The surface that this nanobody covered on its target, a Bacillota protein containing a Spo0A C-terminal domain, was a patch of hydrophobic side chains, mostly on helices, bordered by charged residues. All structures and binding outcomes here came from computation, not measurement, and may be mistaken.

Target sequence: MTKTERTIYALVGPVRYNTLSFSLAIDTAMELLFVRKIAMDDIRVTRDIYAPTAARLGKTTTAVSRQIVRLCNLCWDTMQDTGEVEQYIGKPIRDLRAPNEMIFYLAFFVHFDQPFYRVVQNVPALLF

Starting nanobody: EVQLVESGGGLVQPGGSLRLSCAASGFTFSNAFMSWVRQAPGKGLEWVSYISDDSDIINYADSVKGRFTISRDNSKNTLYLQMNSLRAEDTASYYCARVNIAQKSIDVWGQGTLVTVSS

Residues are numbered sequentially along each chain, not by an antibody scheme. At the start, the binder's CDR3 lay against the target's L33, F34, F108, F116 and V120 and reached the acidic D41 and D42. CDR2 aspartates paired with the target's K91 and R97, CDR1 also touched R97, and the framework met the terminal F128. Each step made replacements in the parent sequence, the best design up to that point, and was compared with it.

## Step 1: K104P

Replacing K104 with proline in CDR3 improved the modelled interface. The lysine had only grazed the target's V123 and L127, whereas proline packed against V123, L126 and L127. A compact, uncharged ring probably suited this hydrophobic spot and may also have steadied the loop. The binder's I101 and I106 gained packing too, although its L45 left the target's F128. K104P entered the parent sequence.

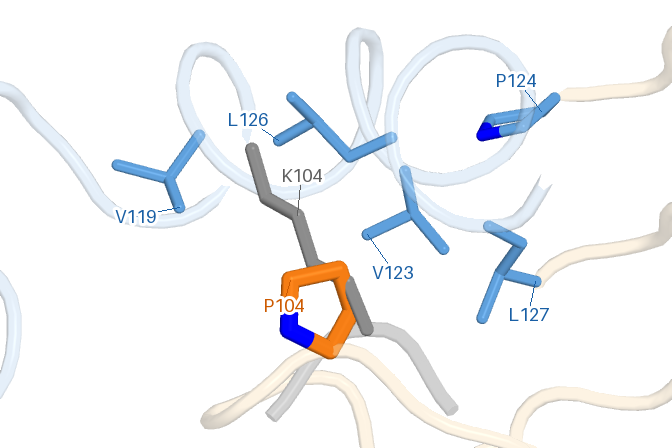
K104P beside the target's V123, L126 and L127, with the old side chain in gray, the new one in orange and target residues in blue. The close-ups each come from a single predicted structure, whose polar contacts are dashed; a bond that most other predictions lack is treated as absent in the text.

## Step 2: I106Y

With I106Y, the modelled interface deteriorated sharply, and the binder could no longer be placed reliably. This CDR3 isoleucine had rested on the target's L127 and F128. Tyrosine's longer ring and polar tip may have been hard to accommodate there, so isoleucine stayed.

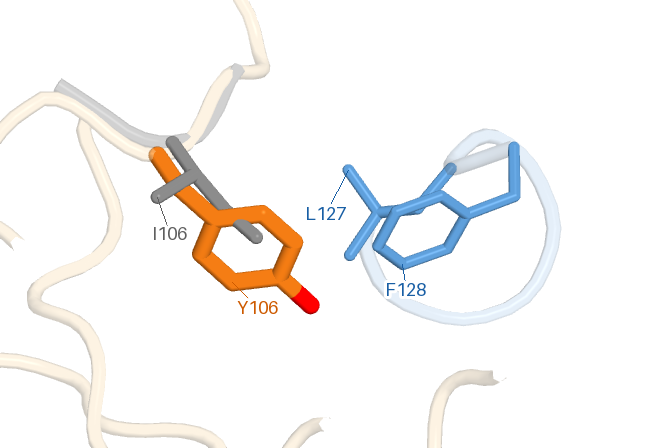
I106Y with the target's L127 and F128.

## Step 3: D54E+D56Y+N100F

The modelled interface deteriorated greatly under D54E+D56Y+N100F, leaving no trustworthy pose. Both CDR2 aspartates had formed salt bridges with the target's K91, and N100 in CDR3 had packed against its A39. Lengthening one acid, removing the other or adding a bulky ring could each have been responsible. None was kept.

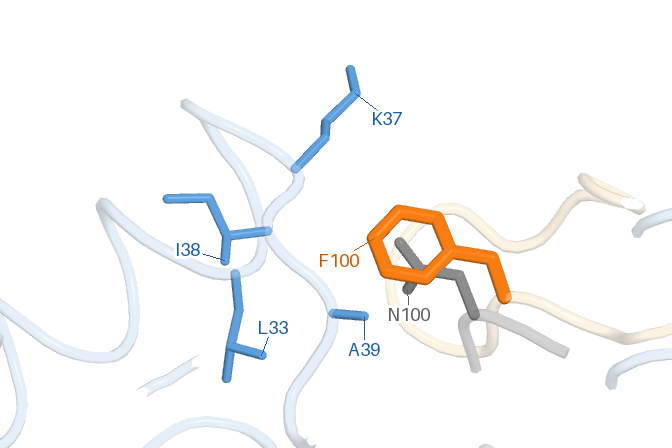
N100F near the target's L33, K37, I38 and A39.

## Step 4: S30E+R98L

S30E+R98L caused a large deterioration of the modelled interface and was discarded. The binder's S30 had made a backbone hydrogen bond to the target's R97, while R98 in CDR3 had formed a salt bridge with its D42. Leucine cannot supply that charge, a plausible cost, but the pose was uncertain and the two effects could not be separated.

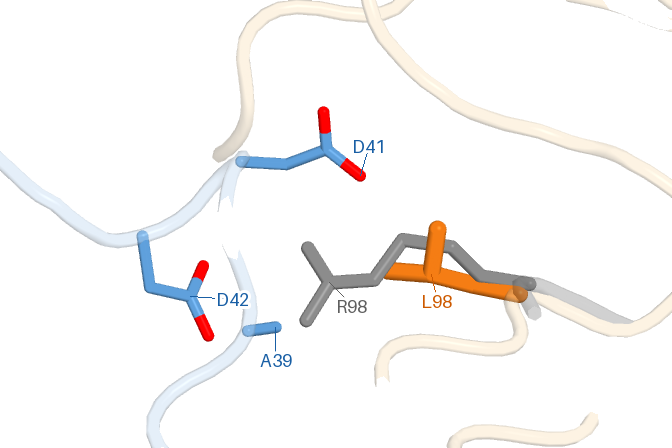
R98L near the target's A39, D41 and D42, with the variant laid onto the parent's pose.

## Step 5: P104I

When P104I was tried, the modelled interface deteriorated severely and no dependable arrangement emerged. Isoleucine is hydrophobic, yet it did not substitute for proline against the target's V123, L126 and L127. This suggested that ring shape or backbone restraint mattered more than greasiness alone. Proline remained.

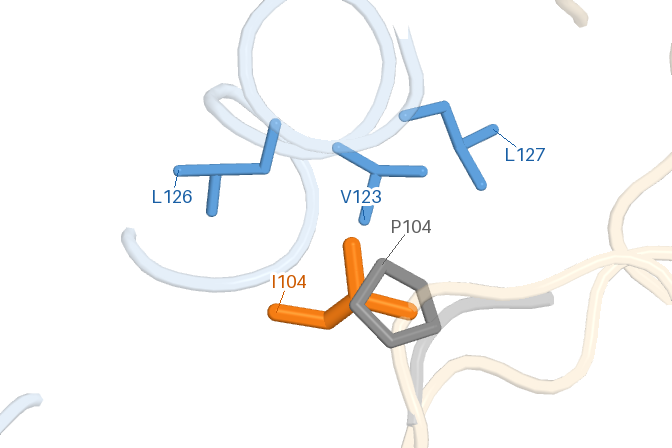
P104I beside the target's V123, L126 and L127.

## Step 6: Y50L+I57S

The CDR2 pair Y50L+I57S made the modelled interface deteriorate substantially, with no credible placement of the binder. Y50 had hydrogen-bonded to the backbone of the target's V120 and packed on V123 and P124, while I57 lay against its Q121. Leucine lacks the hydroxyl and serine offers little packing surface, so either loss could have mattered. The parent sequence stood.

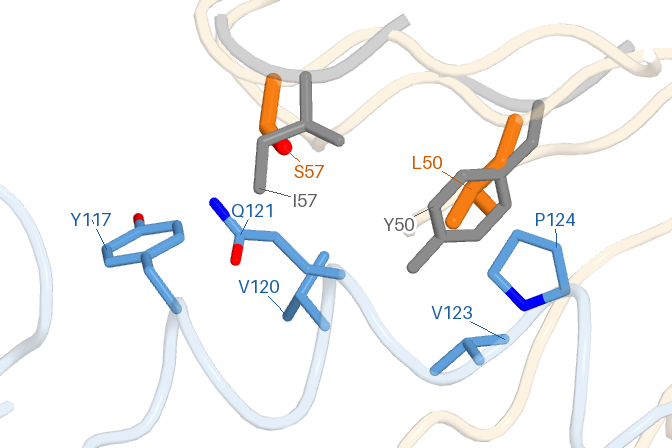
Y50L and I57S with the target's Y117, V120, Q121, V123 and P124.

## Step 7: D53W+V99F+I101M

A steep deterioration of the modelled interface followed D53W+V99F+I101M, and the pose became unreliable. The binder's D53 had paired with the target's R97, V99 had touched L127, and I101 had nestled among F108, F116, V120 and V123. The set removed a charge and put larger or longer side chains at packed positions, perhaps crowding them. It was dropped.

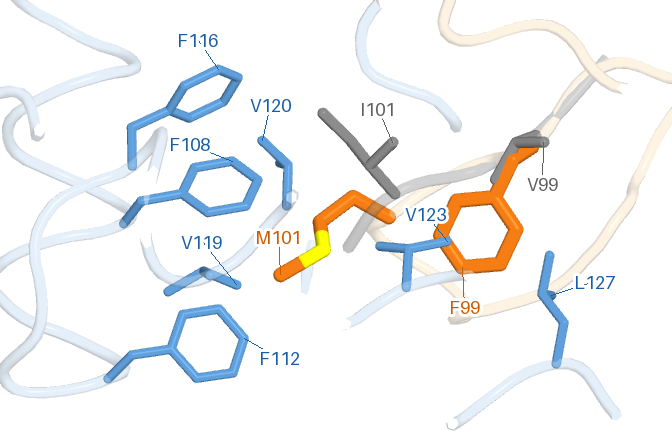
I101M and V99F near the target's F108, F116, V120 and L127, with the variant laid onto the parent's pose.

## Step 8: Y50W+S105R

Y50W+S105R left the modelled interface greatly deteriorated and the binder's position unresolved. Tryptophan is aromatic but could not be expected to reproduce the geometry of Y50's hydrogen bond to the target's V120 backbone. In CDR3, S105 had only brushed the target's L127, an unpromising neighbour for a long, charged arginine. Either might explain the result, and neither was retained.

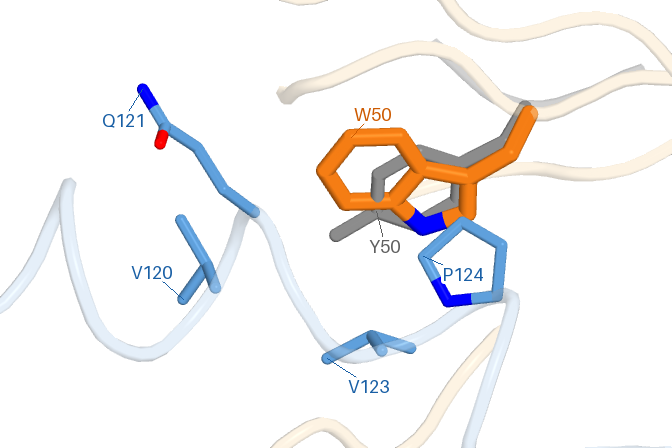
Y50W with the target's V120, Q121, V123 and P124.

## Step 9: Q103E+S105F

After Q103E+S105F, the modelled interface deteriorated heavily, again without a convincing pose. Q103 in CDR3 had hydrogen-bonded to the backbone of the target's L33 and packed on K37. Glutamate has a similar shape but lacks the amide's hydrogen-bond donor, and phenylalanine may have been too large for the place of S105. Both were set aside.

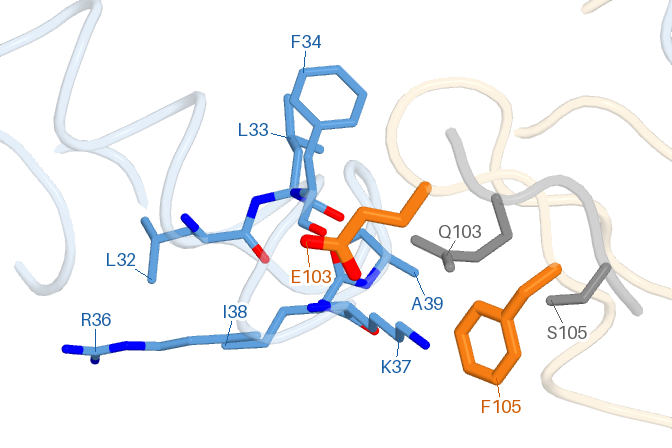
S105F and Q103E near the target's L33, F34 and K37, with the variant laid onto the parent's pose.

## Step 10: N31D+D56S+Q103E

The modelled interface deteriorated with N31D+D56S+Q103E, which was not adopted. The binder's E103 still packed on the target's K37 but lost the hydrogen bond to L33. Its S56 made a hydrogen bond to the target's K91 in place of a salt bridge, and D31 in CDR1 brought a negative charge close to the target's D41. All were plausible costs. Because Q103E appeared here in a milder decline, S105F probably contributed to the previous result.

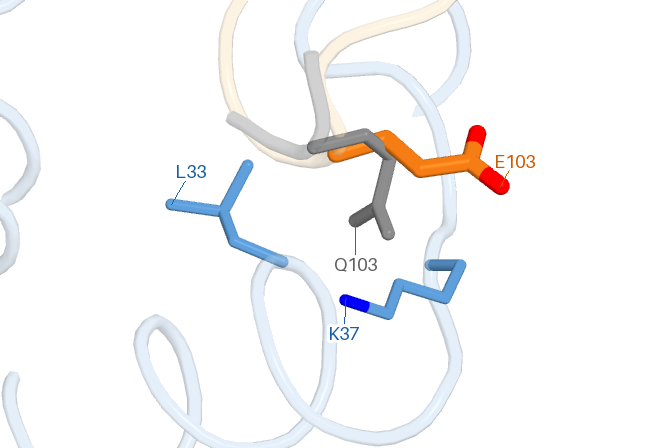
Q103E beside the target's L33 and K37.

## Step 11: I101R

On its own, I101R made the modelled interface deteriorate drastically, and no reliable complex was obtained. The binder's isoleucine had been surrounded by the target's F108, F116, V120 and V123. Burying a charge among such residues is costly, and arginine's length probably added to the mismatch. The parent sequence was unchanged.

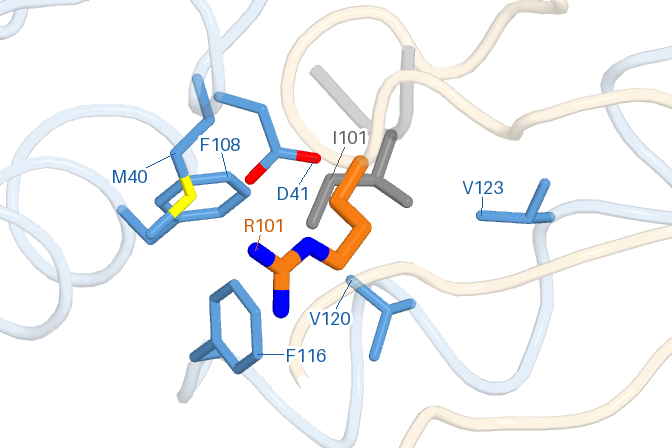
I101R among the target's F108, F116, V120 and V123.

## Step 12: F29I+S30R+N31Y

The CDR1 replacements F29I+S30R+N31Y improved the modelled interface greatly. Where N31 had made only glancing contacts, Y31 packed on the target's R97, and aromatic rings often lie well against arginine. R30 kept the backbone hydrogen bond to R97, and position 29 had no lasting target contact before or after. The binder's D53 also gained packing on the target's Y117, and R98 added a salt bridge to D41. Tyrosine offered the most direct explanation, but was never tested alone. All three joined the parent sequence.

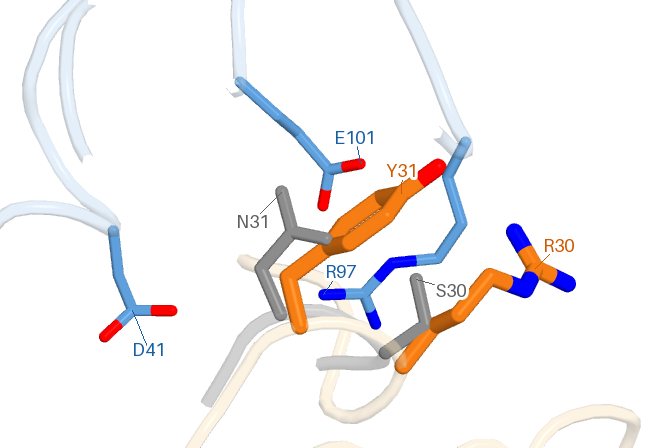
N31Y and S30R with the target's D41, R97 and E101.

## Step 13: R98M

R98M brought a major deterioration of the modelled interface, with the binder's placement left in doubt. The arginine had bridged to the target's D41 and D42, and methionine offered a long chain without the charge. Consistent with the earlier variant containing R98L, this suggested that the acidic pair needed a positive partner. Arginine was kept.

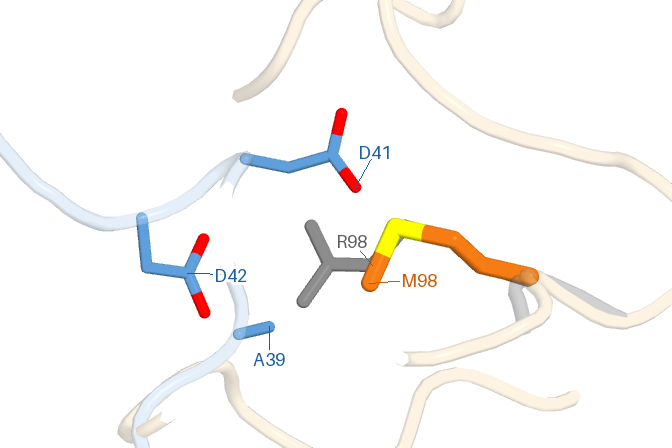
R98M near the target's A39, D41 and D42, with the variant laid onto the parent's pose.

## Step 14: P104T+S105A+I106L

With P104T+S105A+I106L in CDR3, the modelled interface deteriorated by a wide margin. The new side chains touched the same target residues as the old ones, namely V123, L126, L127 and F128, so local contacts did not explain it. Elsewhere, the binder's R98 lost its salt bridge to D41, and I101 lost contact with the target's F116. Removing proline may have shifted the loop, though the other replacements could have contributed. The set was rejected.

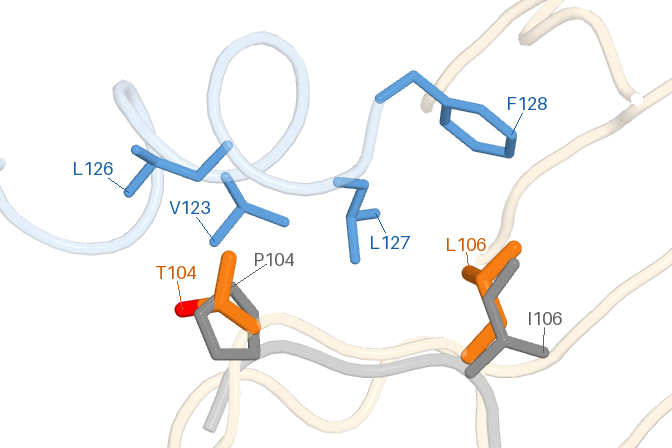
P104T and I106L against the target's V123, L126, L127 and F128.

## Step 15: R30W+I57T

R30W+I57T left the modelled interface essentially unchanged, so the parent sequence stayed. The binder's W30 preserved the backbone hydrogen bond to the target's R97 and added packing there, while T57 lost the contact with Q121. The binder's V37 and I106 also gave up packing on the target's F128 and L127, respectively. Gains and losses may have cancelled.

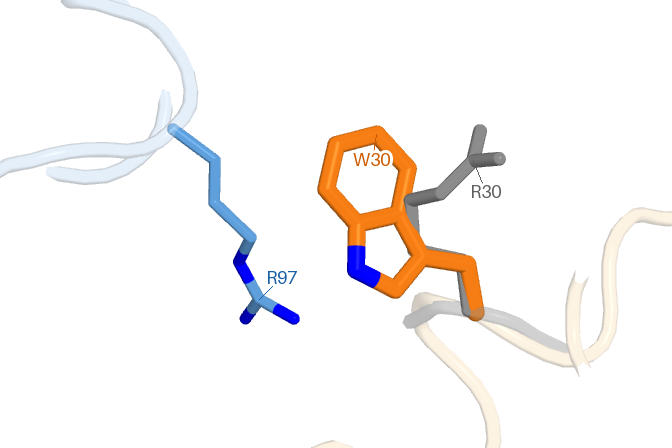
R30W beside the target's R97.

## Step 16: F33I+I101V

The modelled interface improved with F33I+I101V. In CDR1, I33 kept contact with the target's V120 but not F116, while the binder's V101 still reached F108, F116, V120 and V123. Its Y50 and I57 gained packing on the target's V120 and Y117, although V99 and A102 lost some. Smaller side chains may have let the binder settle more closely on the helix, but neither replacement was isolated. Both were carried forward.

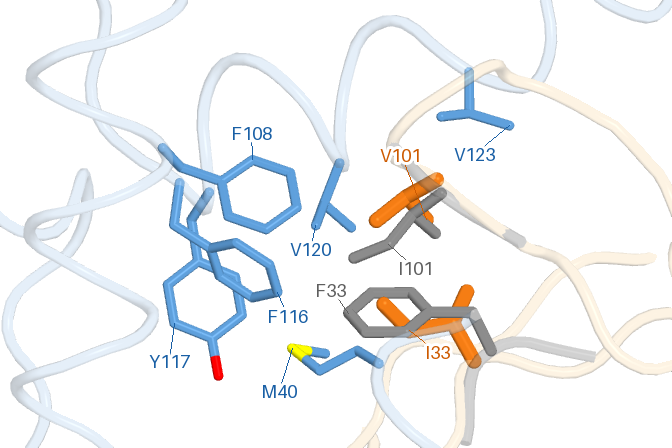
I101V and F33I with the target's F108, F116, V120 and V123.

## Step 17: I33W+D107I

Under I33W+D107I, the modelled interface deteriorated strongly. The binder's W33 regained the target's F116, and I107 in CDR3 removed a negative charge near the target's D42 while just grazing A39. However, the binder's R30 lost its hydrogen bond to R97, and Y31 lost its packing there. The large tryptophan may have displaced CDR1, outweighing new contacts elsewhere, although D107I could have shared responsibility. Neither was kept.

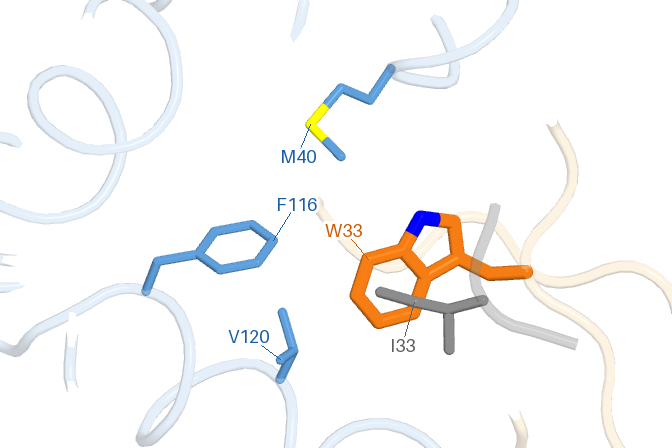
I33W with the target's M40, F116 and V120.

## The resulting design

The best design was that of step 16, carrying F29I+S30R+N31Y+F33I+I101V+K104P. Its modelled interface was greatly improved over the start, and its pose was predicted with confidence.

Final nanobody: EVQLVESGGGLVQPGGSLRLSCAASGFTIRYAIMSWVRQAPGKGLEWVSYISDDSDIINYADSVKGRFTISRDNSKNTLYLQMNSLRAEDTASYYCARVNVAQPSIDVWGQGTLVTVSS

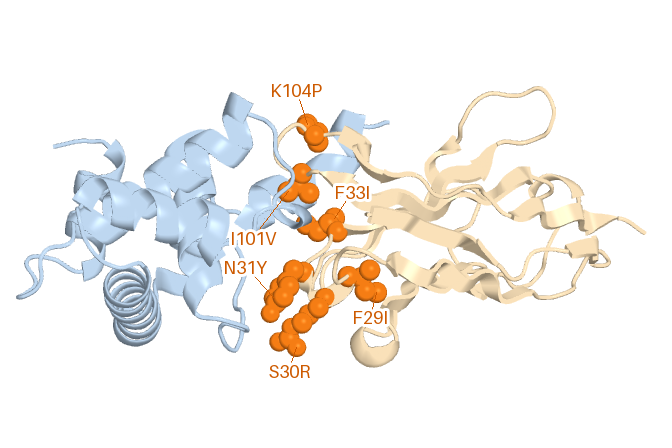
The whole final complex, with the target in pale blue, the binder in pale orange and side chains that differ from the start as orange spheres.

The predictions favored compact hydrophobic side chains over the middle of the site: valine at binder position 101 among the target's F108, F116, V120 and V123, together with isoleucine at 33. Proline was favored at 104 against the target's V123, L126 and L127, with isoleucine nearby at 106.

Around the border, they favored complementary charges, with the binder's R98 facing the target's D41 and D42, and aspartates at 53, 54 and 56 facing R97 and K91. The best design also had a CDR1 with Y31 against R97, and kept Y50 and Q103 hydrogen-bonded to the target's backbone. The evidence for most of these positions came from combined replacements.

The clearest things to avoid were arginine at binder position 101, a neutral side chain at 98, isoleucine at 104 and tyrosine at 106. Combinations that added bulk at 33, 50, 99, 100 or 105 also fared poorly. Overall, the predictions favored a close-fitting hydrophobic centre with its polar border intact.